The target was a tail assembly chaperone from Caudoviricetes: MTVKETLTTAKELLQTSGWAKGDLIKDDGCLCALGAVGLATGHEAAIRGDDYDIFDEDPKASAAVKALVDQIPEKTLKKLWLDTSNPDYSFIHEFNDAPDTSEEDVLALFDKAIQAQGE

The starting binder was a 118-residue nanobody, numbered sequentially rather than by an antibody scheme: EVQLVESGGGLVQPGGSLTLSCAASGFTFSTYSMAWYRQAPGKKRELVAGVFVTGKAFYMDSVKGRFTISRDNAKNSVYLQMNSLRAEDTAVYYCAAKNRRDRGIIYWGQGTLVTVSS

The predicted pose of the binder on its target:
């Protein structure tokens, strides 16, 4: 599975299951952006168990996370006091959960990351 | 029990200087990023400056060049040196601590008042 295919699947899962803040996956099946990547890369048990280690340990999940992180506006990163010299998966849940972040913003992040992968 | 205790606030004239301190306990200080926020009456709490676990600092434009943040991991403390103070710096200043991998958790102090007035 390419990074582009992973991101596309994750976006579709998020749209189908519903978007959430605060957790990788809610009891009703709603997903945050990271949770969607976790499902798209085959880590359902991990995301239901609140296990973030897969985003560091699985190359497919890690690559999708990096692609999303690269699209977060610098102004937003500064507002969230995120250290750009040491990016990781936490950037995604901090962006997802920010008070000003909407579902539209999360879907747009996926679209920008997918577009950046090219062909 | 997590505690952040600010000190060093007070009344100062325009152009003056103050140093704020924040003493932390109840968590592994060296793994947390630290920041100062401020809140003027009737306004939203705003980020002022922060210092990452690496010791790298960042500043909002309104204070860049005038304020310096630093941390001392041996003393579990973060400091804000405020120079060239202006009336618009008047606010309650809050120390904040976050480990960004602890999703949804920010620890806050009770705040220390800085008043810049003639």
């Amino acid at each position: 599975m390419t990074v582009k295919e992973t991101l596309t699947t994750a976006k579709e899962l998020l749209q189908t299951s519903g978007w959430a803040k605060g957790d990788l996956i809610k009891d009703d099946g709603c997903l945050c952006a990271l949770g969607a990547v976790g499902l798209a890369t085959g880590h359902e048990a991990a995301i239901r168990g609140d296990d973030y280690d897969i985003f560091d340990e699985d190359p497919k999940a890690s690559a999708a996370v990096k692609a999303l992180v690269d699209q977060i506006p610098e102004k937003t990163l500064k507002k969230l006091w995120l250290d750009t010299s040491n990016p990781d998966y936490s950037f995604i849940h901090e962006f997802n959960d920010a008070p000003d972040t909407s579902e539209e913003d999360v879907l747009a992040l996926f679209d920008k990351a997918i577009q950046a992968q090219g062909e | 029990e997590v505690q952040l205790v600010e000190s060093g606030g007070g009344l100062v004239q325009p152009g003056g200087s103050l140093t704020l301190s924040c003493a932390a306990s109840g968590f592994t200080f060296s793994t947390y990023s630290m920041a100062w926020y401020r809140q003027a009456p009737g306004k939203k709490r705003e980020l002022v400056a922060g210092v990452f676990v690496t010791g790298k600092a960042f500043y909002m434009d309104s204070v860049k060049g005038r304020f310096t943040i630093s941390r001392d991991n041996a003393k579990n403390s973060v400091y804000l040196q405020m120079n060239s103070l202006r009336a618009e710096d008047t606010a309650v200043y809050y120390c904040a601590a976050k480990n960004r991998r602890d999703r949804g958790i920010i620890y806050w102090g009770q705040g220390t008042l800085v008043t810049v007035s003639s």

The site centred on target W81, which lay against binder S33 and A35 in CDR1, F52 and F58 in CDR2, and K98 in CDR3. Nearby, the basic CDR3 residues K98, R100, R101 and R103 formed salt bridges with an acidic patch made of target D56, D88, E94 and D97. All structures here, and every gain, loss or neutral effect, were computed rather than measured.

## Variant 1: Y59M, R100H

In CDR2, Y59 only grazed target K78. In CDR3, R100 touched target L82, S90 and F91, hydrogen-bonded to S90 and the N86 backbone, and paired with D88. Together the substitutions were predicted to be neutral, leaving the starting design as the incumbent. Binder M59 made a backbone hydrogen bond to target K78, while H100 met target L82 and bonded to the W81 backbone, perhaps offsetting the lost arginine contacts.

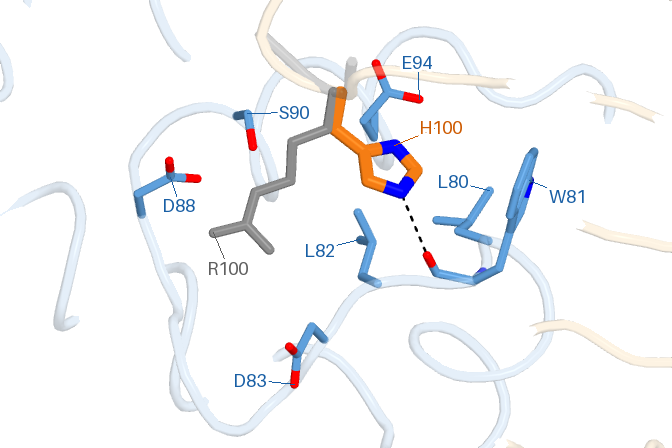
R100H near target W81, L82 and D88, with the old side chain gray, the new one orange and target residues blue. Only one of the repeated predictions is pictured each time, with dashes for its possible hydrogen bonds; the text counts only contacts that most of the models share.

## Variant 2: S33A, F52H

Binder S33 rested on target W81, and the F52 ring spanned target W81, L82 and D83. The modelled interaction got weaker. A33 still touched target W81, but H52 did not, and binder R101 lost its hold on target D56, D88 and Y89. The smaller, more polar ring may have seated the binder less well.

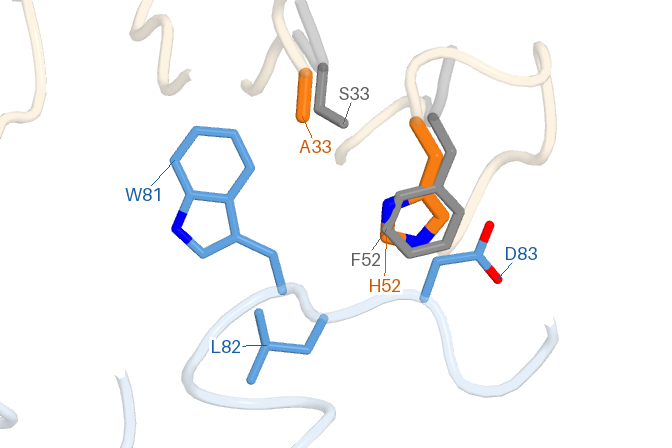
F52H and S33A beside target W81, L82 and D83.

## Variant 3: F52H

Histidine replaced the CDR2 phenylalanine lying across target W81, L82 and D83, this time alone. The variant was a poorer predicted binder, with no reliable placement on the target. In this background, the nonpolar ring apparently suited the tryptophan and leucine better.

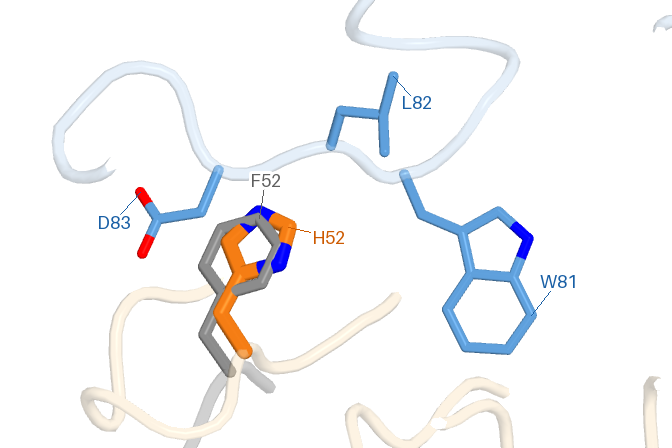
F52H with target W81, L82 and D83.

## Variant 4: M34D, K98R, R103S, G104A

Binder M34 and G104 brushed target W81 and E94, respectively, and K98 contacted both. R103 lay among target G22, D23, C32 and H93, hydrogen-bonded to target Y52 and the D23 backbone, and paired with D97. The set was predicted to be strongly deleterious, and its geometry was uncertain. Serine could hardly match the arginine's reach or charge, though no substitution could be singled out.

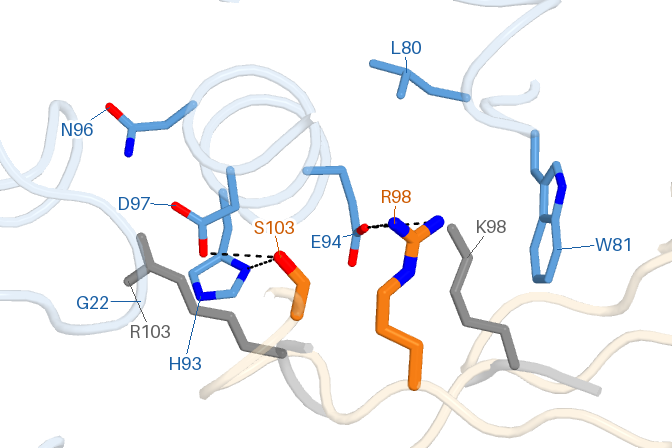
R103S and K98R near target W81, H93, E94 and D97.

## Variant 5: S33W, R100H, R101I, R103H

These substitutions enlarged binder S33, next to target W81, and replaced the CDR3 arginines paired with target D56, D88 and D97. Predicted binding fell sharply, and no dependable complex emerged. Losing so much positive charge opposite an acidic patch was one plausible cause, and crowding of target W81 another.

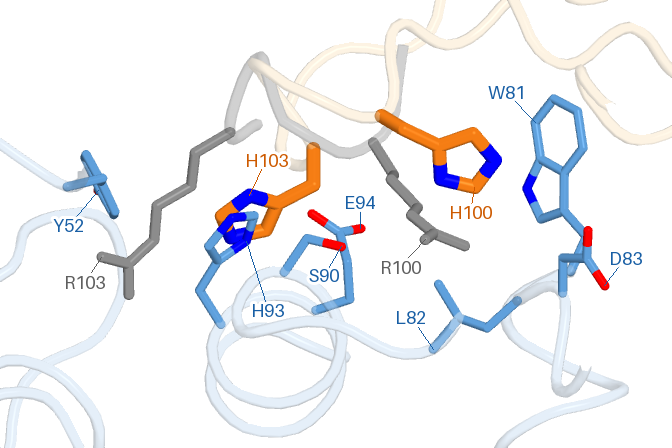
R103H and R100H laid onto the earlier design's pose, near target Y52, W81 and H93.

## Variant 6: R100H

The only change was to binder R100, which reached along target L82, S90 and F91 to D88. The modelled interaction stayed about as strong. H100 touched target L82 and hydrogen-bonded to the W81 backbone, suggesting that this particular salt bridge was replaceable.

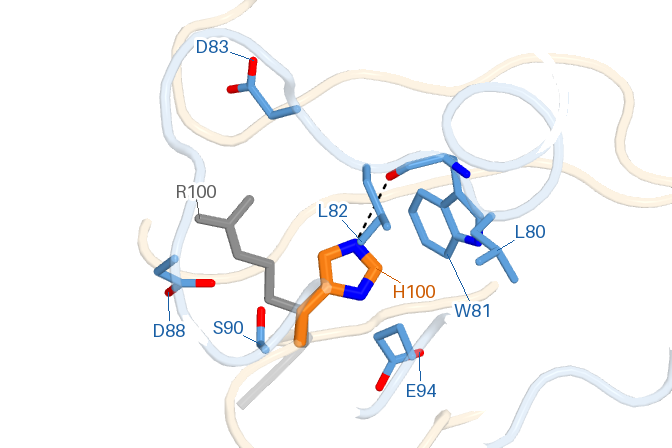
R100H among target W81, L82, D88 and S90.

## Variant 7: R103H

Binder R103, with its salt bridge to target D97 and hydrogen bonds to target Y52 and D23, became histidine. This was predicted to be deleterious. The new contacts could not be established, but a shorter, mostly uncharged side chain would probably struggle to maintain that network.

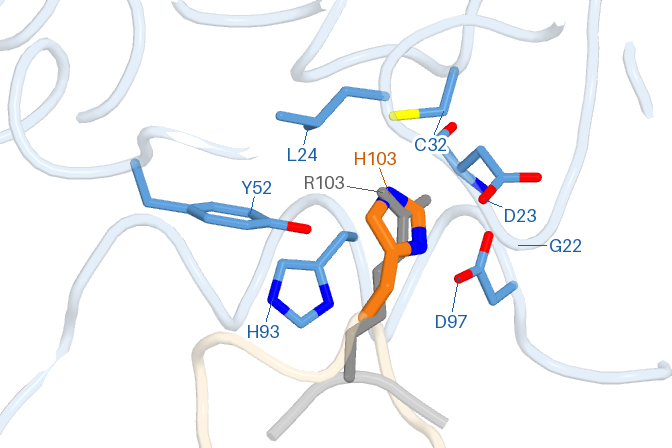
R103H with target D23, Y52, H93 and D97.

## Variant 8: T28S, F52H, Y59M, R100H

T28 in CDR1 had no consistent partner. Binder F52 covered target W81, L82 and D83, Y59 skimmed target K78, and R100 paired with target D88. The combination was a better predicted binder and became the incumbent.

Both histidines lay against target W81 and hydrogen-bonded to its backbone. Binder M59 and H100 made backbone hydrogen bonds to target K78 and H93, respectively. Framework Y37 and L47 closed onto target W81, and binder T54 bonded to target D83. Since F52H had been unfavorable alone and Y59M with R100H neutral, the histidines may have cooperated, although T28S was never isolated.

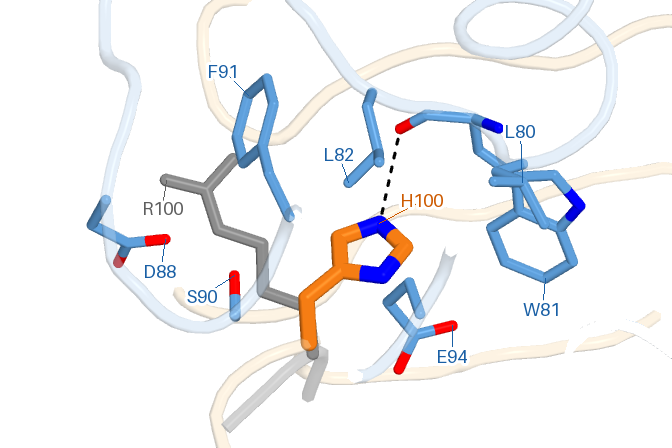
R100H beside target W81, L82 and E94.

## Variant 9: R103F

In the new incumbent, R103 still sat among target G22, D23, C32 and H93, bonded to target Y52 and D97. With phenylalanine, the modelled interaction became much weaker, and the binder could not be reliably positioned. A nonpolar ring offered neither charge nor hydrogen bonds, which this pocket appeared to need.

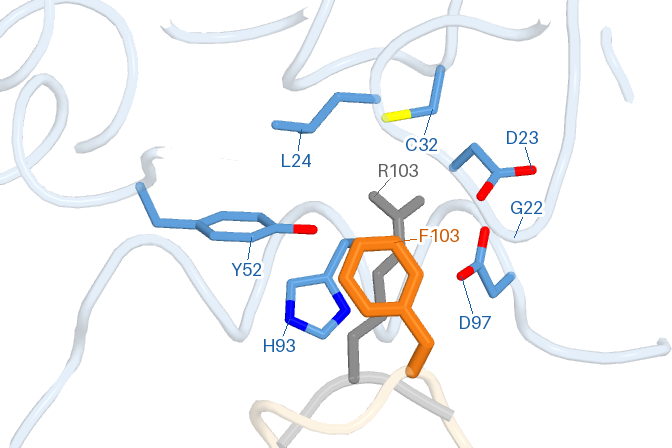
R103F near target C32, Y52, H93 and D97.

## Variant 10: S33A, V53T, M59Y, H100R

Binder S33 touched target W81, V53 in CDR2 had no steady contact, M59 bonded to target K78, and H100 engaged target W81, L82, H93 and E94. The result was a poorer predicted binder. A33 and Y59 preserved their predecessors' contacts, and R100 regained target D88. However, binder H52 and T54 lost their hydrogen bonds to target W81 and D83, hinting that the seating of CDR2 depended on position 100.

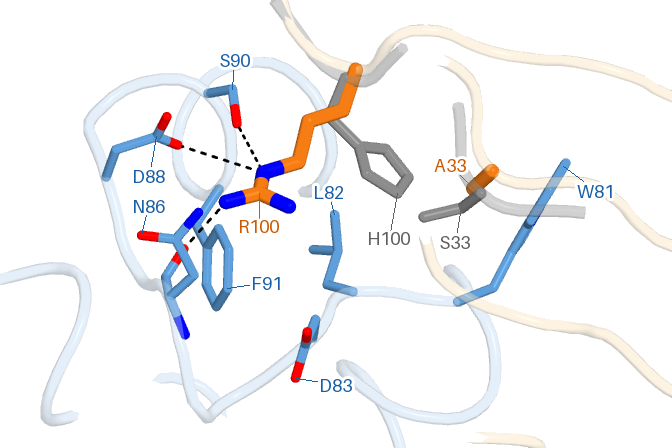
H100R and S33A with target W81, N86, D88 and S90.

## Variant 11: H100R

Binder H100, hydrogen-bonded to the target W81 backbone, reverted to arginine on its own. The substitution was predicted to be severely deleterious and gave no trustworthy structure. The same exchange in reverse had been neutral in the starting design, so the likeliest reading was that binder H52 tolerated R100 poorly.

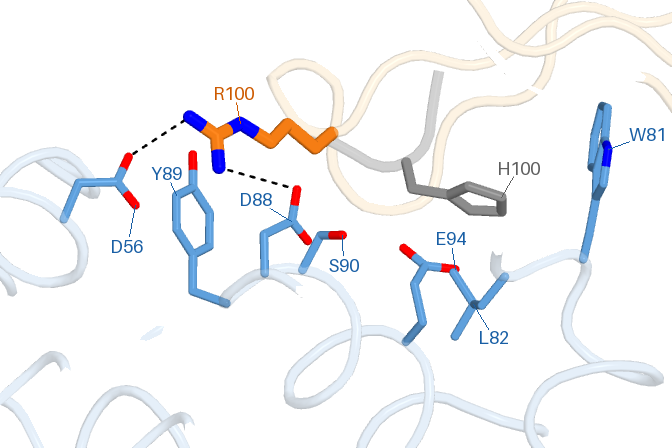
H100R near target W81, D88, S90 and E94.

## Variant 12: M34E, A35L, H52D, R103Y

Binder A35, H52 and, marginally, M34 touched target W81, while R103 paired with target D97. The modelled interaction weakened. The binder adopted a different pose, with D52 bonded to the backbone of target E44 and A45 and Y103 against target E12. Disturbing both the tryptophan contacts and the arginine pocket probably disfavored the original site.

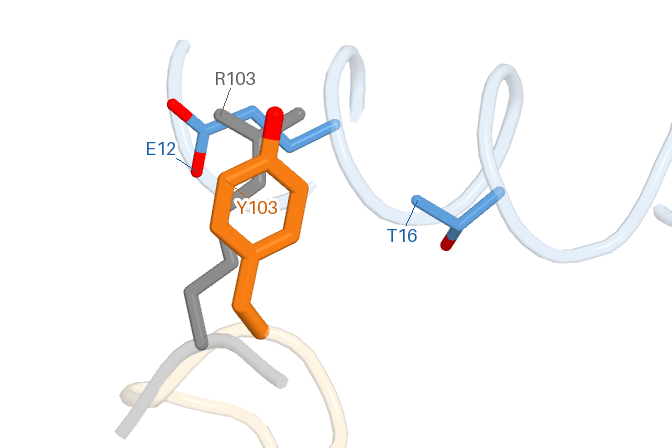
R103Y near target E12 and T16, with the old binder laid onto the new pose.

## Variant 13: M34I

M34 in CDR1 made only glancing contact with target W81. Isoleucine was predicted to be beneficial and was carried forward. Its contact was just as marginal, so the interface did not explain the gain. The branched side chain might have steadied its binder neighbours S33 and A35.

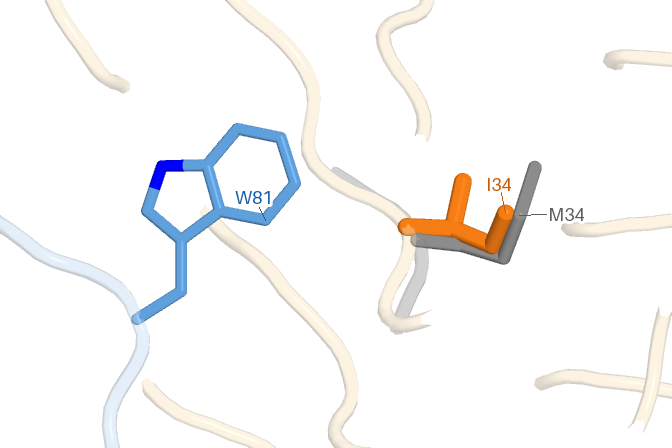
M34I beside target W81.

## Variant 14: H52N, F58W

In CDR2, H52 covered target W81, L82 and D83, and F58 leaned on target K78 and W81. This variant was a far poorer predicted binder, with no well-defined arrangement. Removing one ring and enlarging the other may have spoiled the fit around the target tryptophan, but the effects were not separated.

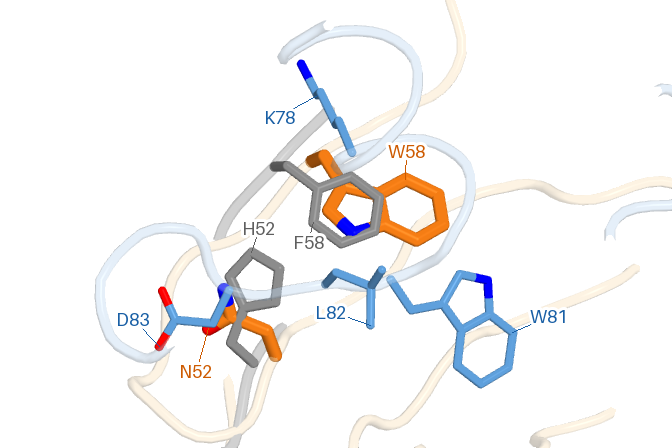
H52N and F58W with target K78, W81, L82 and D83.

## Variant 15: A35L, A96V

A35 in CDR1 and A96 in CDR3 both lay against target W81. Enlarging them made the modelled interaction much weaker. No credible pose was obtained, but the added bulk likely took up room that the target's indole ring needed.

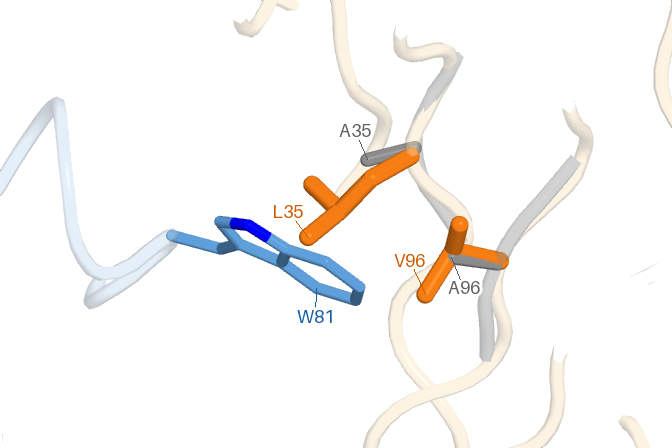
A35L and A96V laid onto the earlier design's pose, beside target W81.

## Variant 16: H52F, H100S

Both binder histidines touched target W81 and L82 and hydrogen-bonded to the W81 backbone. On replacing them, the modelled interaction got stronger, and this variant became the incumbent.

F52 covered target W81, L82 and D83. S100 hydrogen-bonded to target S90, kept the backbone bond to H93 and touched E94. Binder K98 gained a bond to the target L80 backbone, while T54 lost its bond to target D83. A nonpolar ring over the hydrophobic residues and a small hydroxyl facing target S90 plausibly suited each surface, though neither substitution was tested alone.

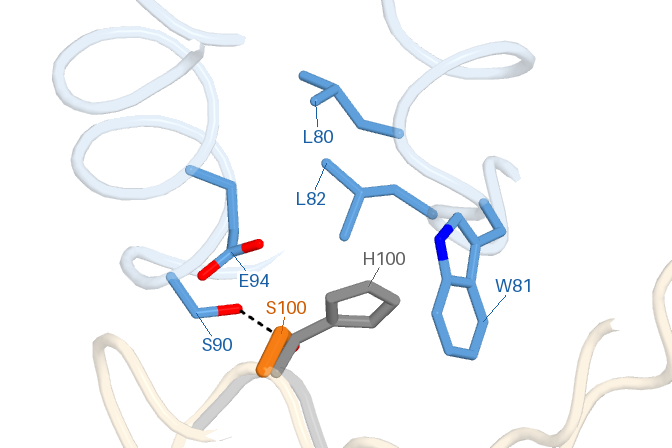
H100S near target L80, W81, S90 and E94.

## Variant 17: S33P, I34M, K56R, M59Y

Binder S33 touched target W81 and I34 grazed it. In CDR2, K56 paired with target D83 and M59 bonded to target K78. The substitutions were predicted to be highly deleterious. R56 kept the salt bridge and P33 still met target W81, but Y59 lost the backbone bond. Binder Y37 and A96 also parted from target W81, and L47 from target K79. Proline may have distorted the CDR1 backbone, and undoing M34I probably contributed.

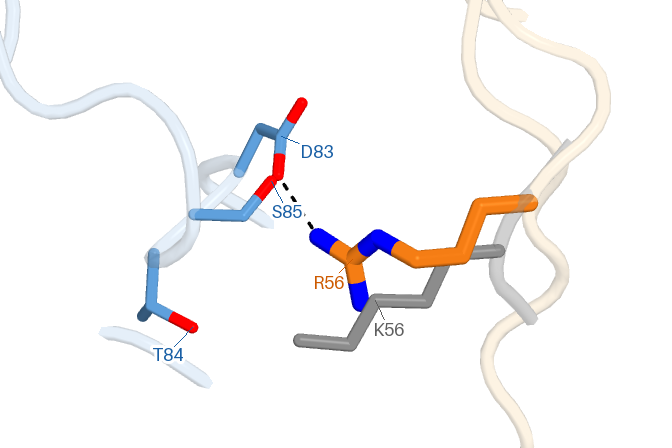
K56R with target D83, T84 and S85.

## The resulting design

Variant 16 was the best overall and a far better predicted binder than the start, carrying T28S, M34I, Y59M and R100S: EVQLVESGGGLVQPGGSLTLSCAASGFSFSTYSIAWYRQAPGKKRELVAGVFVTGKAFMMDSVKGRFTISRDNAKNSVYLQMNSLRAEDTAVYYCAAKNSRDRGIIYWGQGTLVTVSS

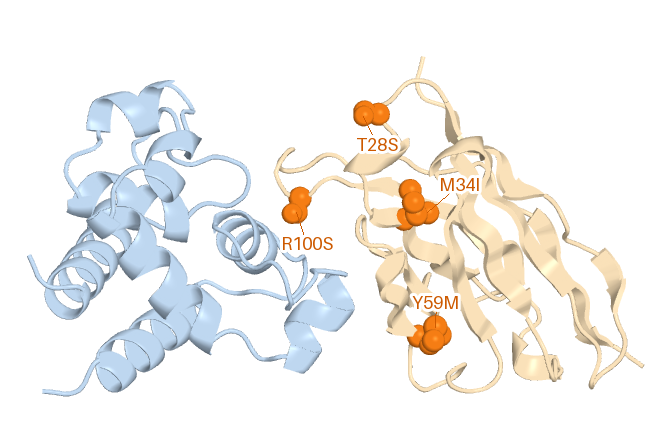
The whole final complex, with the target pale blue, the binder pale orange and side chains differing from the start as orange spheres.

## What this target wants

The predictions favored a close-fitting pocket around target W81, with small binder residues at 33, 35 and 96 and larger walls from Y37, L47, F52 and F58. Isoleucine was preferred to methionine at binder position 34, despite little direct contact.

They also favored positive charge facing the acidic surface. The clearest case was binder R103 opposite target D97, while binder K56, K98 and R101 kept their salt bridges without being tested singly. Position 100 needed no charge, and the best design paired a small polar serine there with F52.

The predictions argued against replacing binder R103, adding bulk or proline around target W81, and combining binder H52 with R100, although the evidence on bulk and proline came only from combined substitutions.